Biochemist: The target is heme-binding protein 2, with this sequence: MLKTVQQALFSTGLQMPKFIPVETQAEDYEVRNYDATKWASTSVSEMDFDSALNKGFMRLFNYIQGNNDKKMKVEMTAPVTCLVQAGEGPFCKSSFTISFYVPEEHQCDPPKPTEADVFIEDRKDMTVFVRTFGGFANAEKYKEELMKLSTSLTRDGQQFEDKMYYTAGYDSPFKIINRRNEVWLIKKH

The starting design is a 66-residue minibinder: QKIDLSKLIPEFWQFFRDEMTDFLNEHGIDDFDDDGDEEIKKKLKPFEKLRDKYIKIILEAAKKQQ

Here is the predicted structure of the unmutated complex.
């Protein structure tokens, strides 16, 4: 209990999904190859981004604290990702999928979520373009930084999925200075 | 004495995040680091004290419930 609580409060020593950096001449974004891995995920719709992120985080926090079929604790990881997808149809709002990376020791057989809205996602391997920025980020800030990333990719002739993006948060809300936030755009074939 | 940390931690995070976001929006601040504006760092001290208080409460509860 104490170690997991310390990890949640201080965001230090957290396991992260592995990636291979791809060499690029760009100075305002990086390119990463992520392998296929399992994530604990929950989808939230019909509310704003900040409310959805909070609700999803709470569900996933309960999962790693023992709300699973093995009643076991799972180590907290970074980042917390949120997949933002445009709704289909003329009046559909965005949907959000909040995710924790399943730590390596559980990748082969993650504990099964017992909450109906939590599932194990088989995230495919992907190449992402990443823009990193500091401070506290809300929906408006993420959209602003996403626009900057999109502009940089267009400048460089890169092709990316334009109907969805990821946000990635690395830090506890209690970290005030030197925060790390990211937006990811998925590279098209 | 028996504090449910799985509820207490998210509640503290939500409260702190909401207060910090309101403060930053009120002052038009969206980013800073340890080399940032000294006037802003001064205004952040009450939030740092609040944070440290909550961290103490949470850690003490976690130690007692090991």
């Amino acid at each position: 209990m104490l170690k997991t609580v310390q990890q949640a409060l201080f965001s230090t020593g957290l396991q992260m999904p592995k990636f291979i950096p791809v060499e690029t001449q760009a100075e305002d974004y990086e390119v990463r190859n992520y392998d296929a891995t399992k994530w604990a995920s929950t989808s939230v719709s019909e509310m704003d981004f900040d409310s959805a992120l909070n609700k999803g985080f709470m569900r996933l926090f309960n999962y790693i604290q023992g709300n699973n079929d093995k009643k076991m604790k799972v180590e907290m990881t970074a980042p917390v990702t949120c997949l933002v997808q445009a709704g289909e149809g003329p009046f559909c709002k965005s949907s959000f999928t909040i995710s924790f990376y399943v730590p390596e020791e559980h990748q082969c057989d993650p504990p099964k979520p017992t909450e109906a809205d939590v599932f194990i996602e088989d995230r495919k391997d992907m190449t992402v373009f990443v823009r990193t920025f500091g401070g506290f980020a809300n929906a408006e800030k993420y959209k602003e930084e996403l626009m900057k990333l999109s502009t940089s990719l267009t400048r460089d002739g890169q092709q990316f999925e334009d109907k969805m993006y990821y946000t990635a948060g690395y830090d506890s809300p209690f970290k005030i200075i030197n925060r790390r936030n990211e937006v990811w755009l998925i590279k098209k074939h | 004495q028996k504090i449910d940390l799985s509820k207490l931690i998210p509640e503290f995070w939500q409260f702190f995040r909401d207060e910090m976001t309101d403060f930053l929006n009120e002052h038009g601040i969206d980013d800073f680091d340890d080399d940032g504006d000294e006037e802003i760092k001064k205004k952040l001290k009450p939030f740092e004290k609040l944070r440290d208080k909550y961290i103490k409460i949470i850690l003490e509860a976690a130690k007692k419930q090991q």

What does the site look like?

Structural biologist: It is part helix and part loop. The target's helices contribute residues such as L2, V5, L9, N54, F57, M58 and F61, and its loops contribute G134 to N138 and much of S172 to N178. All the structures and outcomes we discuss are computed, and none is measured. The starting design has no reliable placement on the target. Each step makes one or more swaps in the template, meaning the best design so far.

Biochemist: What does R17I+L44D do, with a swap in each of the binder's helices?

Structural biologist: Predicted binding is reduced, so the starting design remains the template. The pair removes a positive charge from helix 1 and puts a negative one in place of a leucine in helix 2. Neither design can be placed with confidence, so contacts cannot explain the loss or assign it to either swap.

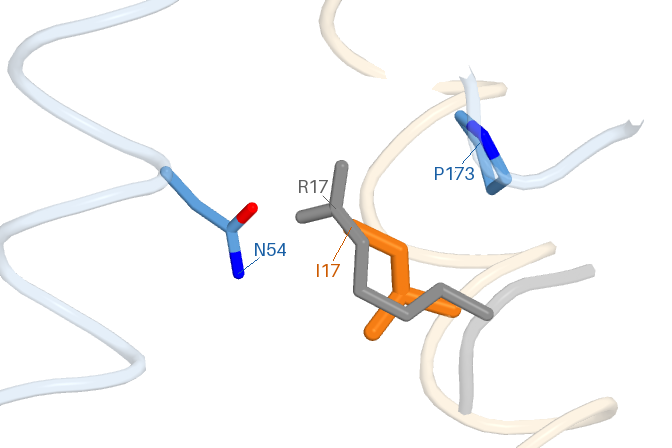
The R17I swap near target N54 and P173, with the old side chain in gray, the new one in orange and the target's residues in blue. Throughout, dashed lines are the polar contacts of just the one model drawn; the discussion ignores those that don't recur across predictions.

Biochemist: And D30H, in the binder's loop?

Structural biologist: Predicted binding is essentially unchanged. Trading the acid for a histidine leaves the binder's position just as uncertain, and the swap is dropped.

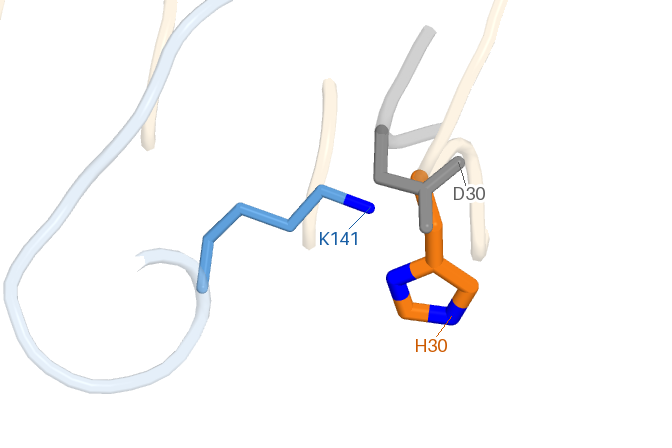
The D30H swap, shown with target K141.

Biochemist: What about W13F, in helix 1?

Structural biologist: The modelled interaction gets much stronger, and this becomes the template. With tryptophan there was no well-defined complex, whereas binder F13 nestles against target L9, F57, P173 and F174, bridging the helices and a loop. Both side chains are aromatic, but phenylalanine is smaller and has no polar NH, so it probably fits a hydrophobic recess that the indole cannot.

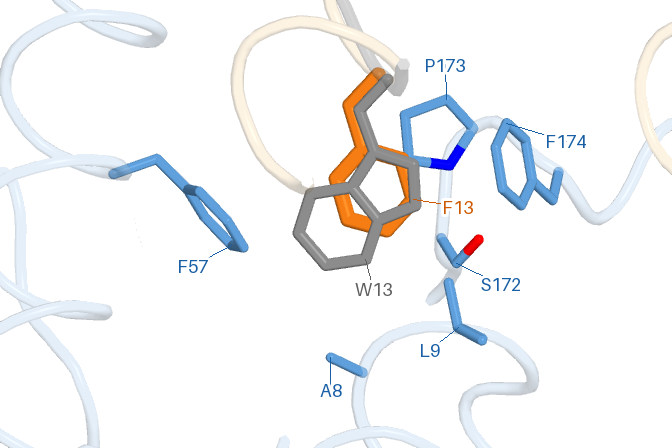
The W13F swap among target L9, F57, P173 and F174.

Biochemist: How does S6A fare, earlier in that helix?

Structural biologist: It is predicted to be tolerated, with no real gain, so serine stays. Binder S6 hydrogen-bonds to target N62. Alanine cannot, but it still touches target N62 and adds Q65, while binder R17 gains a hydrogen bond to target N54. The serine's bond appears dispensable or readily offset.

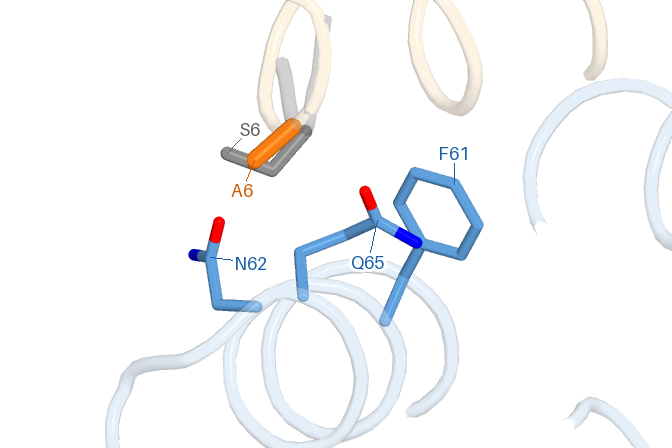
The S6A swap beside target F61, N62 and Q65.

Biochemist: What happens with R51M+L59F, both in helix 2?

Structural biologist: The predicted effect is strongly negative, and the pair is discarded. In the template, binder R51 lies against target F174 and hydrogen-bonds to its backbone, and binder L59 meets target L9. After the swaps, the binder has no dependable placement. Methionine cannot donate that hydrogen bond, and phenylalanine may be too bulky at 59, but this step cannot separate the two explanations.

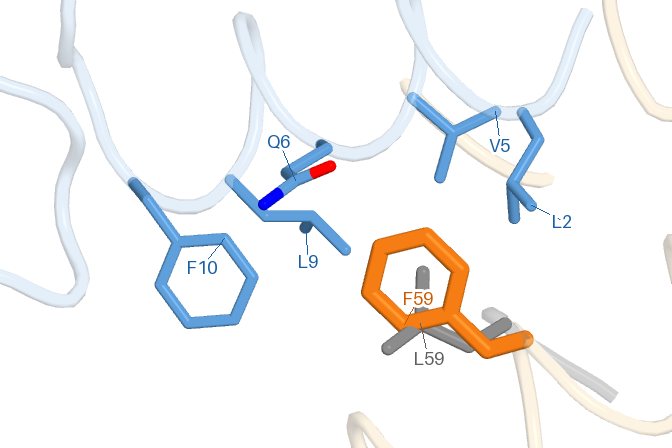
The L59F swap with target L2, V5, Q6, L9 and F10.

Biochemist: Back in helix 1, what does P10V do?

Structural biologist: Predicted binding is improved, and V10 joins the template. The proline touched target F57 and M58; valine keeps both and reaches N54 too. Binder Q14 goes from resting against target N54 to hydrogen-bonding with it, and binder I58 picks up target F174. Binder S6 shifts its packing from target N62 to M58, and binder I9 loses target V5. Valine stays hydrophobic while restoring the backbone NH that proline lacks, which may let the helix seat itself better.

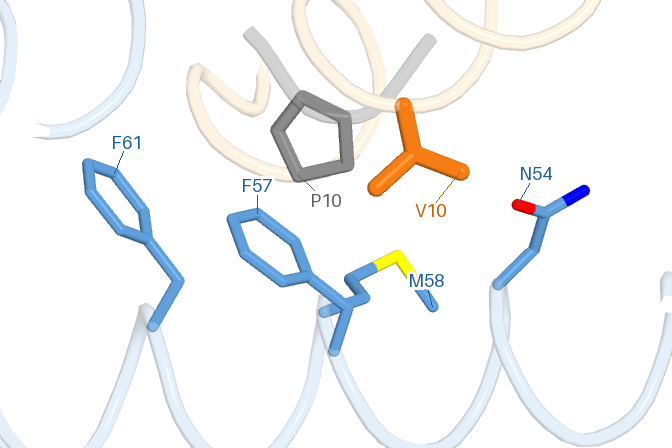
The P10V swap facing target N54, F57, M58 and F61.

Biochemist: And K7M, about a turn away?

Structural biologist: The predicted effect is neutral, so the template keeps lysine. Binder K7 leans on target M58, while methionine only grazes it. A more hydrophobic side chain seems to offer little here.

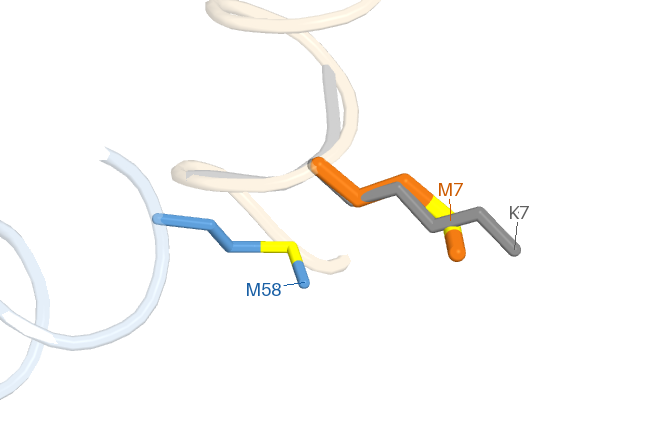
The K7M swap next to target M58.

Biochemist: What about I9K, in the same helix?

Structural biologist: That is predicted to be severely damaging, and isoleucine is retained. Binder I9 sits against the ring of target F61, and with lysine there is no longer a credible complex. The likely cause is the cost of moving a charge out of water and onto a hydrophobic surface.

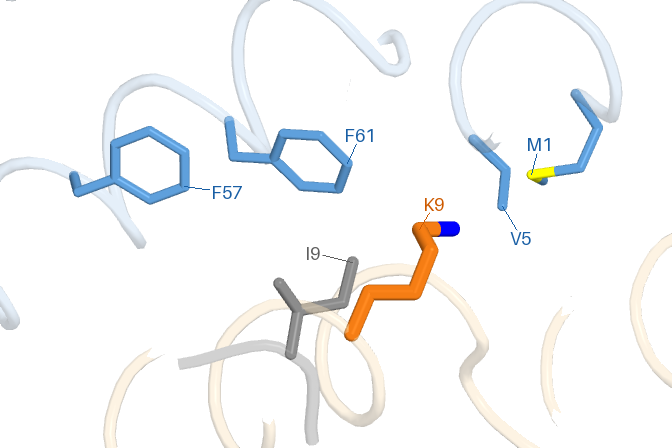
The I9K swap with target M1, V5, F57 and F61.

Biochemist: D31F+D33A removes two acids from the binder's loop. What follows?

Structural biologist: The modelled interaction stays about as strong, and neither swap is kept. Binder D31 contacts target G134 and hydrogen-bonds to the backbone of G135; phenylalanine keeps the contact but loses the bond. Binder residue 33 only brushes target I177 and N178 in either form, and binder L5 gains a contact with target M1. Neither acid looks essential.

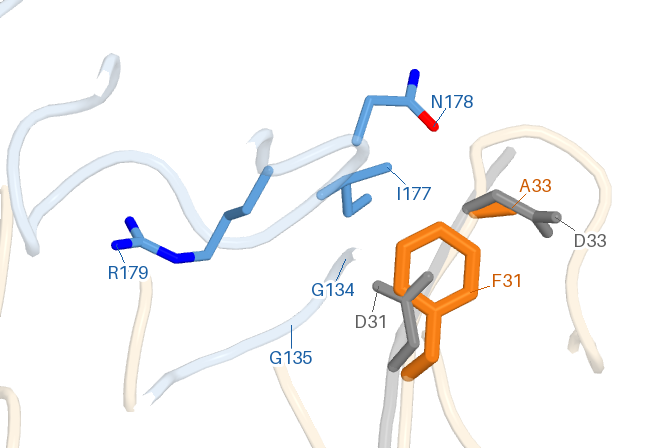
The D31F+D33A swaps near target G134, G135, I177 and N178.

Biochemist: How about I58M, in the binder's helix 2?

Structural biologist: The modelled interaction gets weaker, so isoleucine stays. Both side chains contact target L9 and F174. Elsewhere, binder V10 loses target F57, while binder L5, I9 and A62 gain target M1, V5 and L2, respectively. These contacts do not clearly explain the loss, though the stiffer, branched isoleucine may hold the packing in place better.

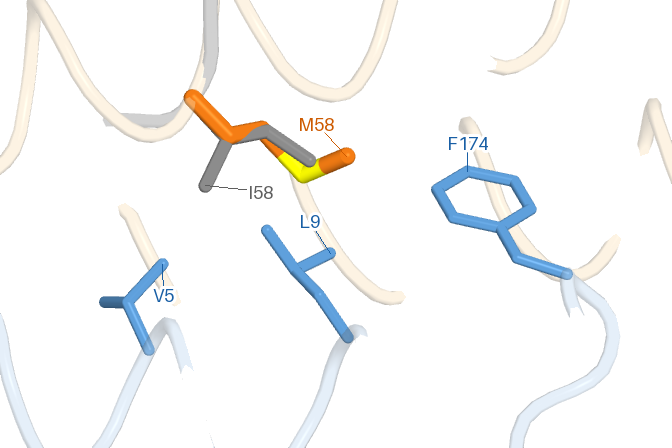
The binder's I58M swap with target V5, L9 and F174.

Biochemist: Further along that helix, what does K63W do?

Structural biologist: It leaves predicted binding about where it was and is not adopted. Lysine and tryptophan both rest on target L2, so the large ring finds no new partner, and binder I58 loses its contact with target F174.

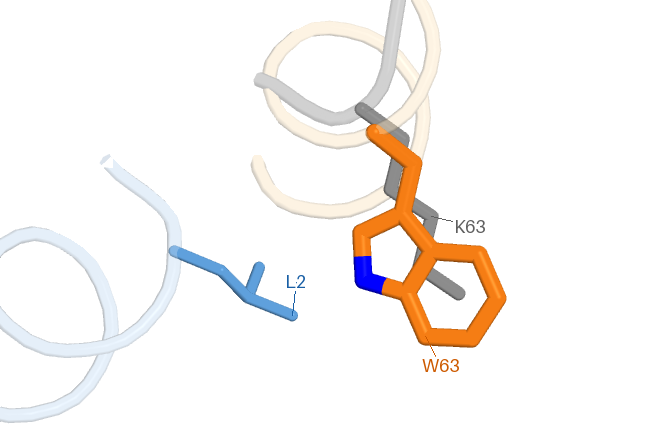
The K63W swap beside target L2.

Biochemist: And Q66L, at the binder's C-terminus?

Structural biologist: The swap is predicted to be tolerated, without benefit, and the template stands. Glutamine skims target M1 and L2, while leucine makes fuller contact with target M1. Chain ends are often mobile, which may be why this counts for little.

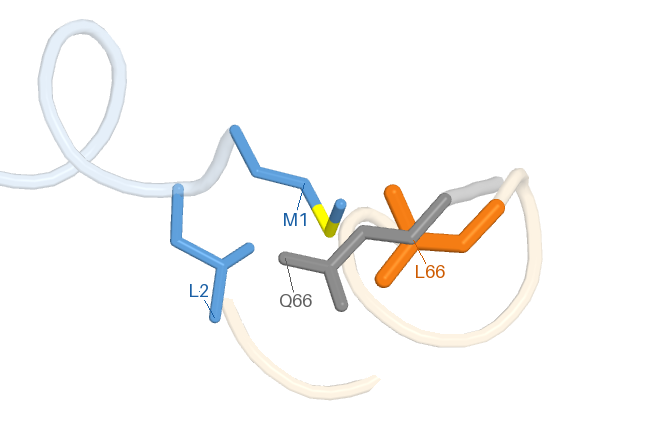
The Q66L swap with target M1 and L2.

Biochemist: What comes of T21M+L24M, in helix 1?

Structural biologist: The pair is predicted to be advantageous, and both swaps enter the template. Binder T21 and L24 hardly reached target F136. Now both methionines press against it, and binder M21 also meets target A137 and N138. Binder F32 gains target I176, while binder R17 loses target P173 and binder I55 loses target L9. Long, flexible, nonpolar side chains plausibly close a gap around the target's ring, though neither swap can be credited alone.

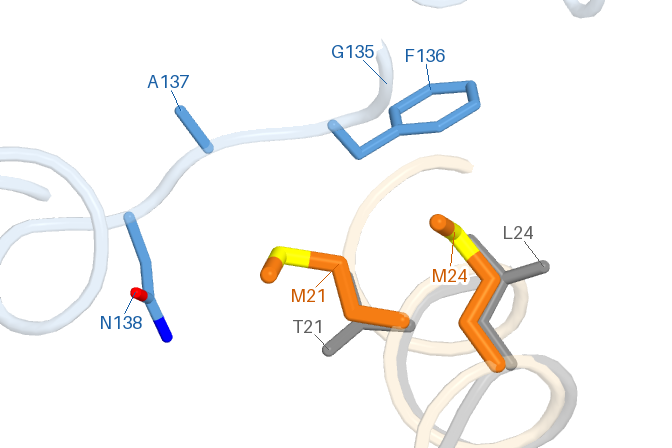
The T21M+L24M swaps along target G135, F136, A137 and N138.

Biochemist: What about R17K+F32L, in helix 1 and the loop?

Structural biologist: The predicted effect is positive, and both are carried forward. Binder R17 formed a salt bridge with target D50; lysine instead lies along target F136 and hydrogen-bonds to the backbone of A137. At binder position 32, leucine gives up target I176 but keeps the contact with I177 and the backbone-to-backbone hydrogen bond with N178. Binder I55 also regains target L9. Lysine may suit this target loop by offering a hydrocarbon stem to the ring and an amine to the backbone, but its share of the gain is unknown.

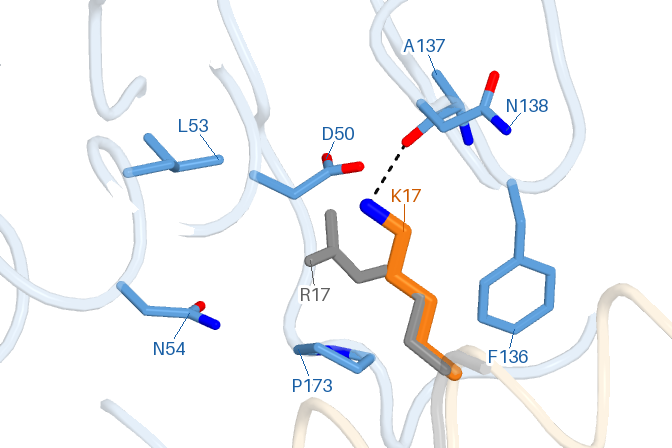
The R17K swap with target D50, N54, F136, A137 and P173.

Biochemist: And F12Y, in helix 1?

Structural biologist: Predicted binding is more or less unchanged, so phenylalanine stays. Either ring makes only glancing contact with target F174, and the added hydroxyl finds no partner on the target.

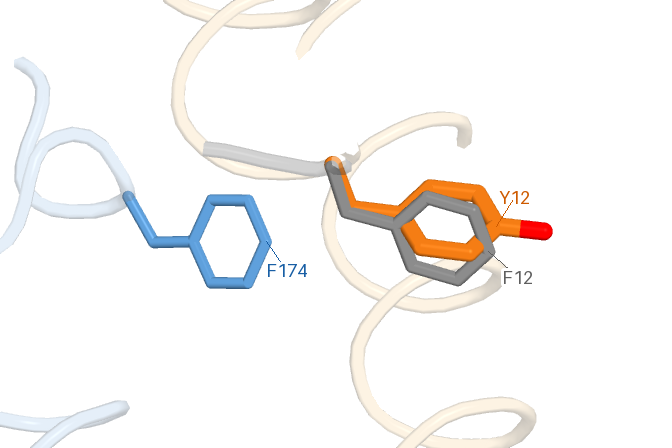
The F12Y swap near target F174.

Biochemist: Which design comes out best overall?

Structural biologist: The one carrying P10V+W13F+R17K+T21M+L24M+F32L. Its predicted binding is far better than that of the starting design, and its interface is modelled with confidence. Its sequence is: QKIDLSKLIVEFFQFFKDEMMDFMNEHGIDDLDDDGDEEIKKKLKPFEKLRDKYIKIILEAAKKQQ

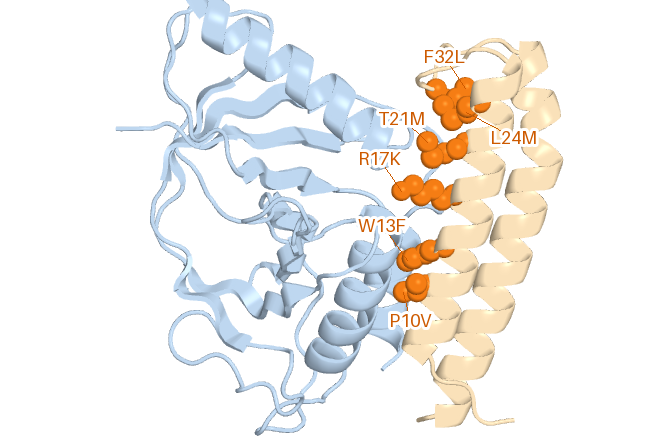
The whole final complex, with the target in pale blue, the binder in pale orange and the side chains that differ from the start as orange spheres.

Biochemist: So what does this target want from a binder?

Structural biologist: The predictions favor a hydrophobic center with closely fitted side chains. That means phenylalanine rather than tryptophan at binder position 13, against target L9, F57, P173 and F174. Beside it, binder V10 covers target F57 and M58, and binder I9 covers target F61. From helix 2, binder I55, I58 and L59 gather around target L9, while binder R51 hydrogen-bonds to the backbone of target F174.

They also favor reaching the target's loops with nonpolar packing and hydrogen bonds to the backbone. Binder K17, M21 and M24 surround target F136, and binder L32 pairs its backbone with that of target N178, although the evidence for those four comes from paired swaps.

The changes to avoid, going by the predictions, are lysine at binder position 9, methionine at binder position 58, and R51M+L59F. R17I+L44D is also disfavored in the starting design, and binder L44 touches target I176 in the final one. The swaps at binder positions 6, 7, 12, 30, 31, 33, 63 and 66 make little predicted difference, so added hydrophobicity seems to help only where it fits the target's surface.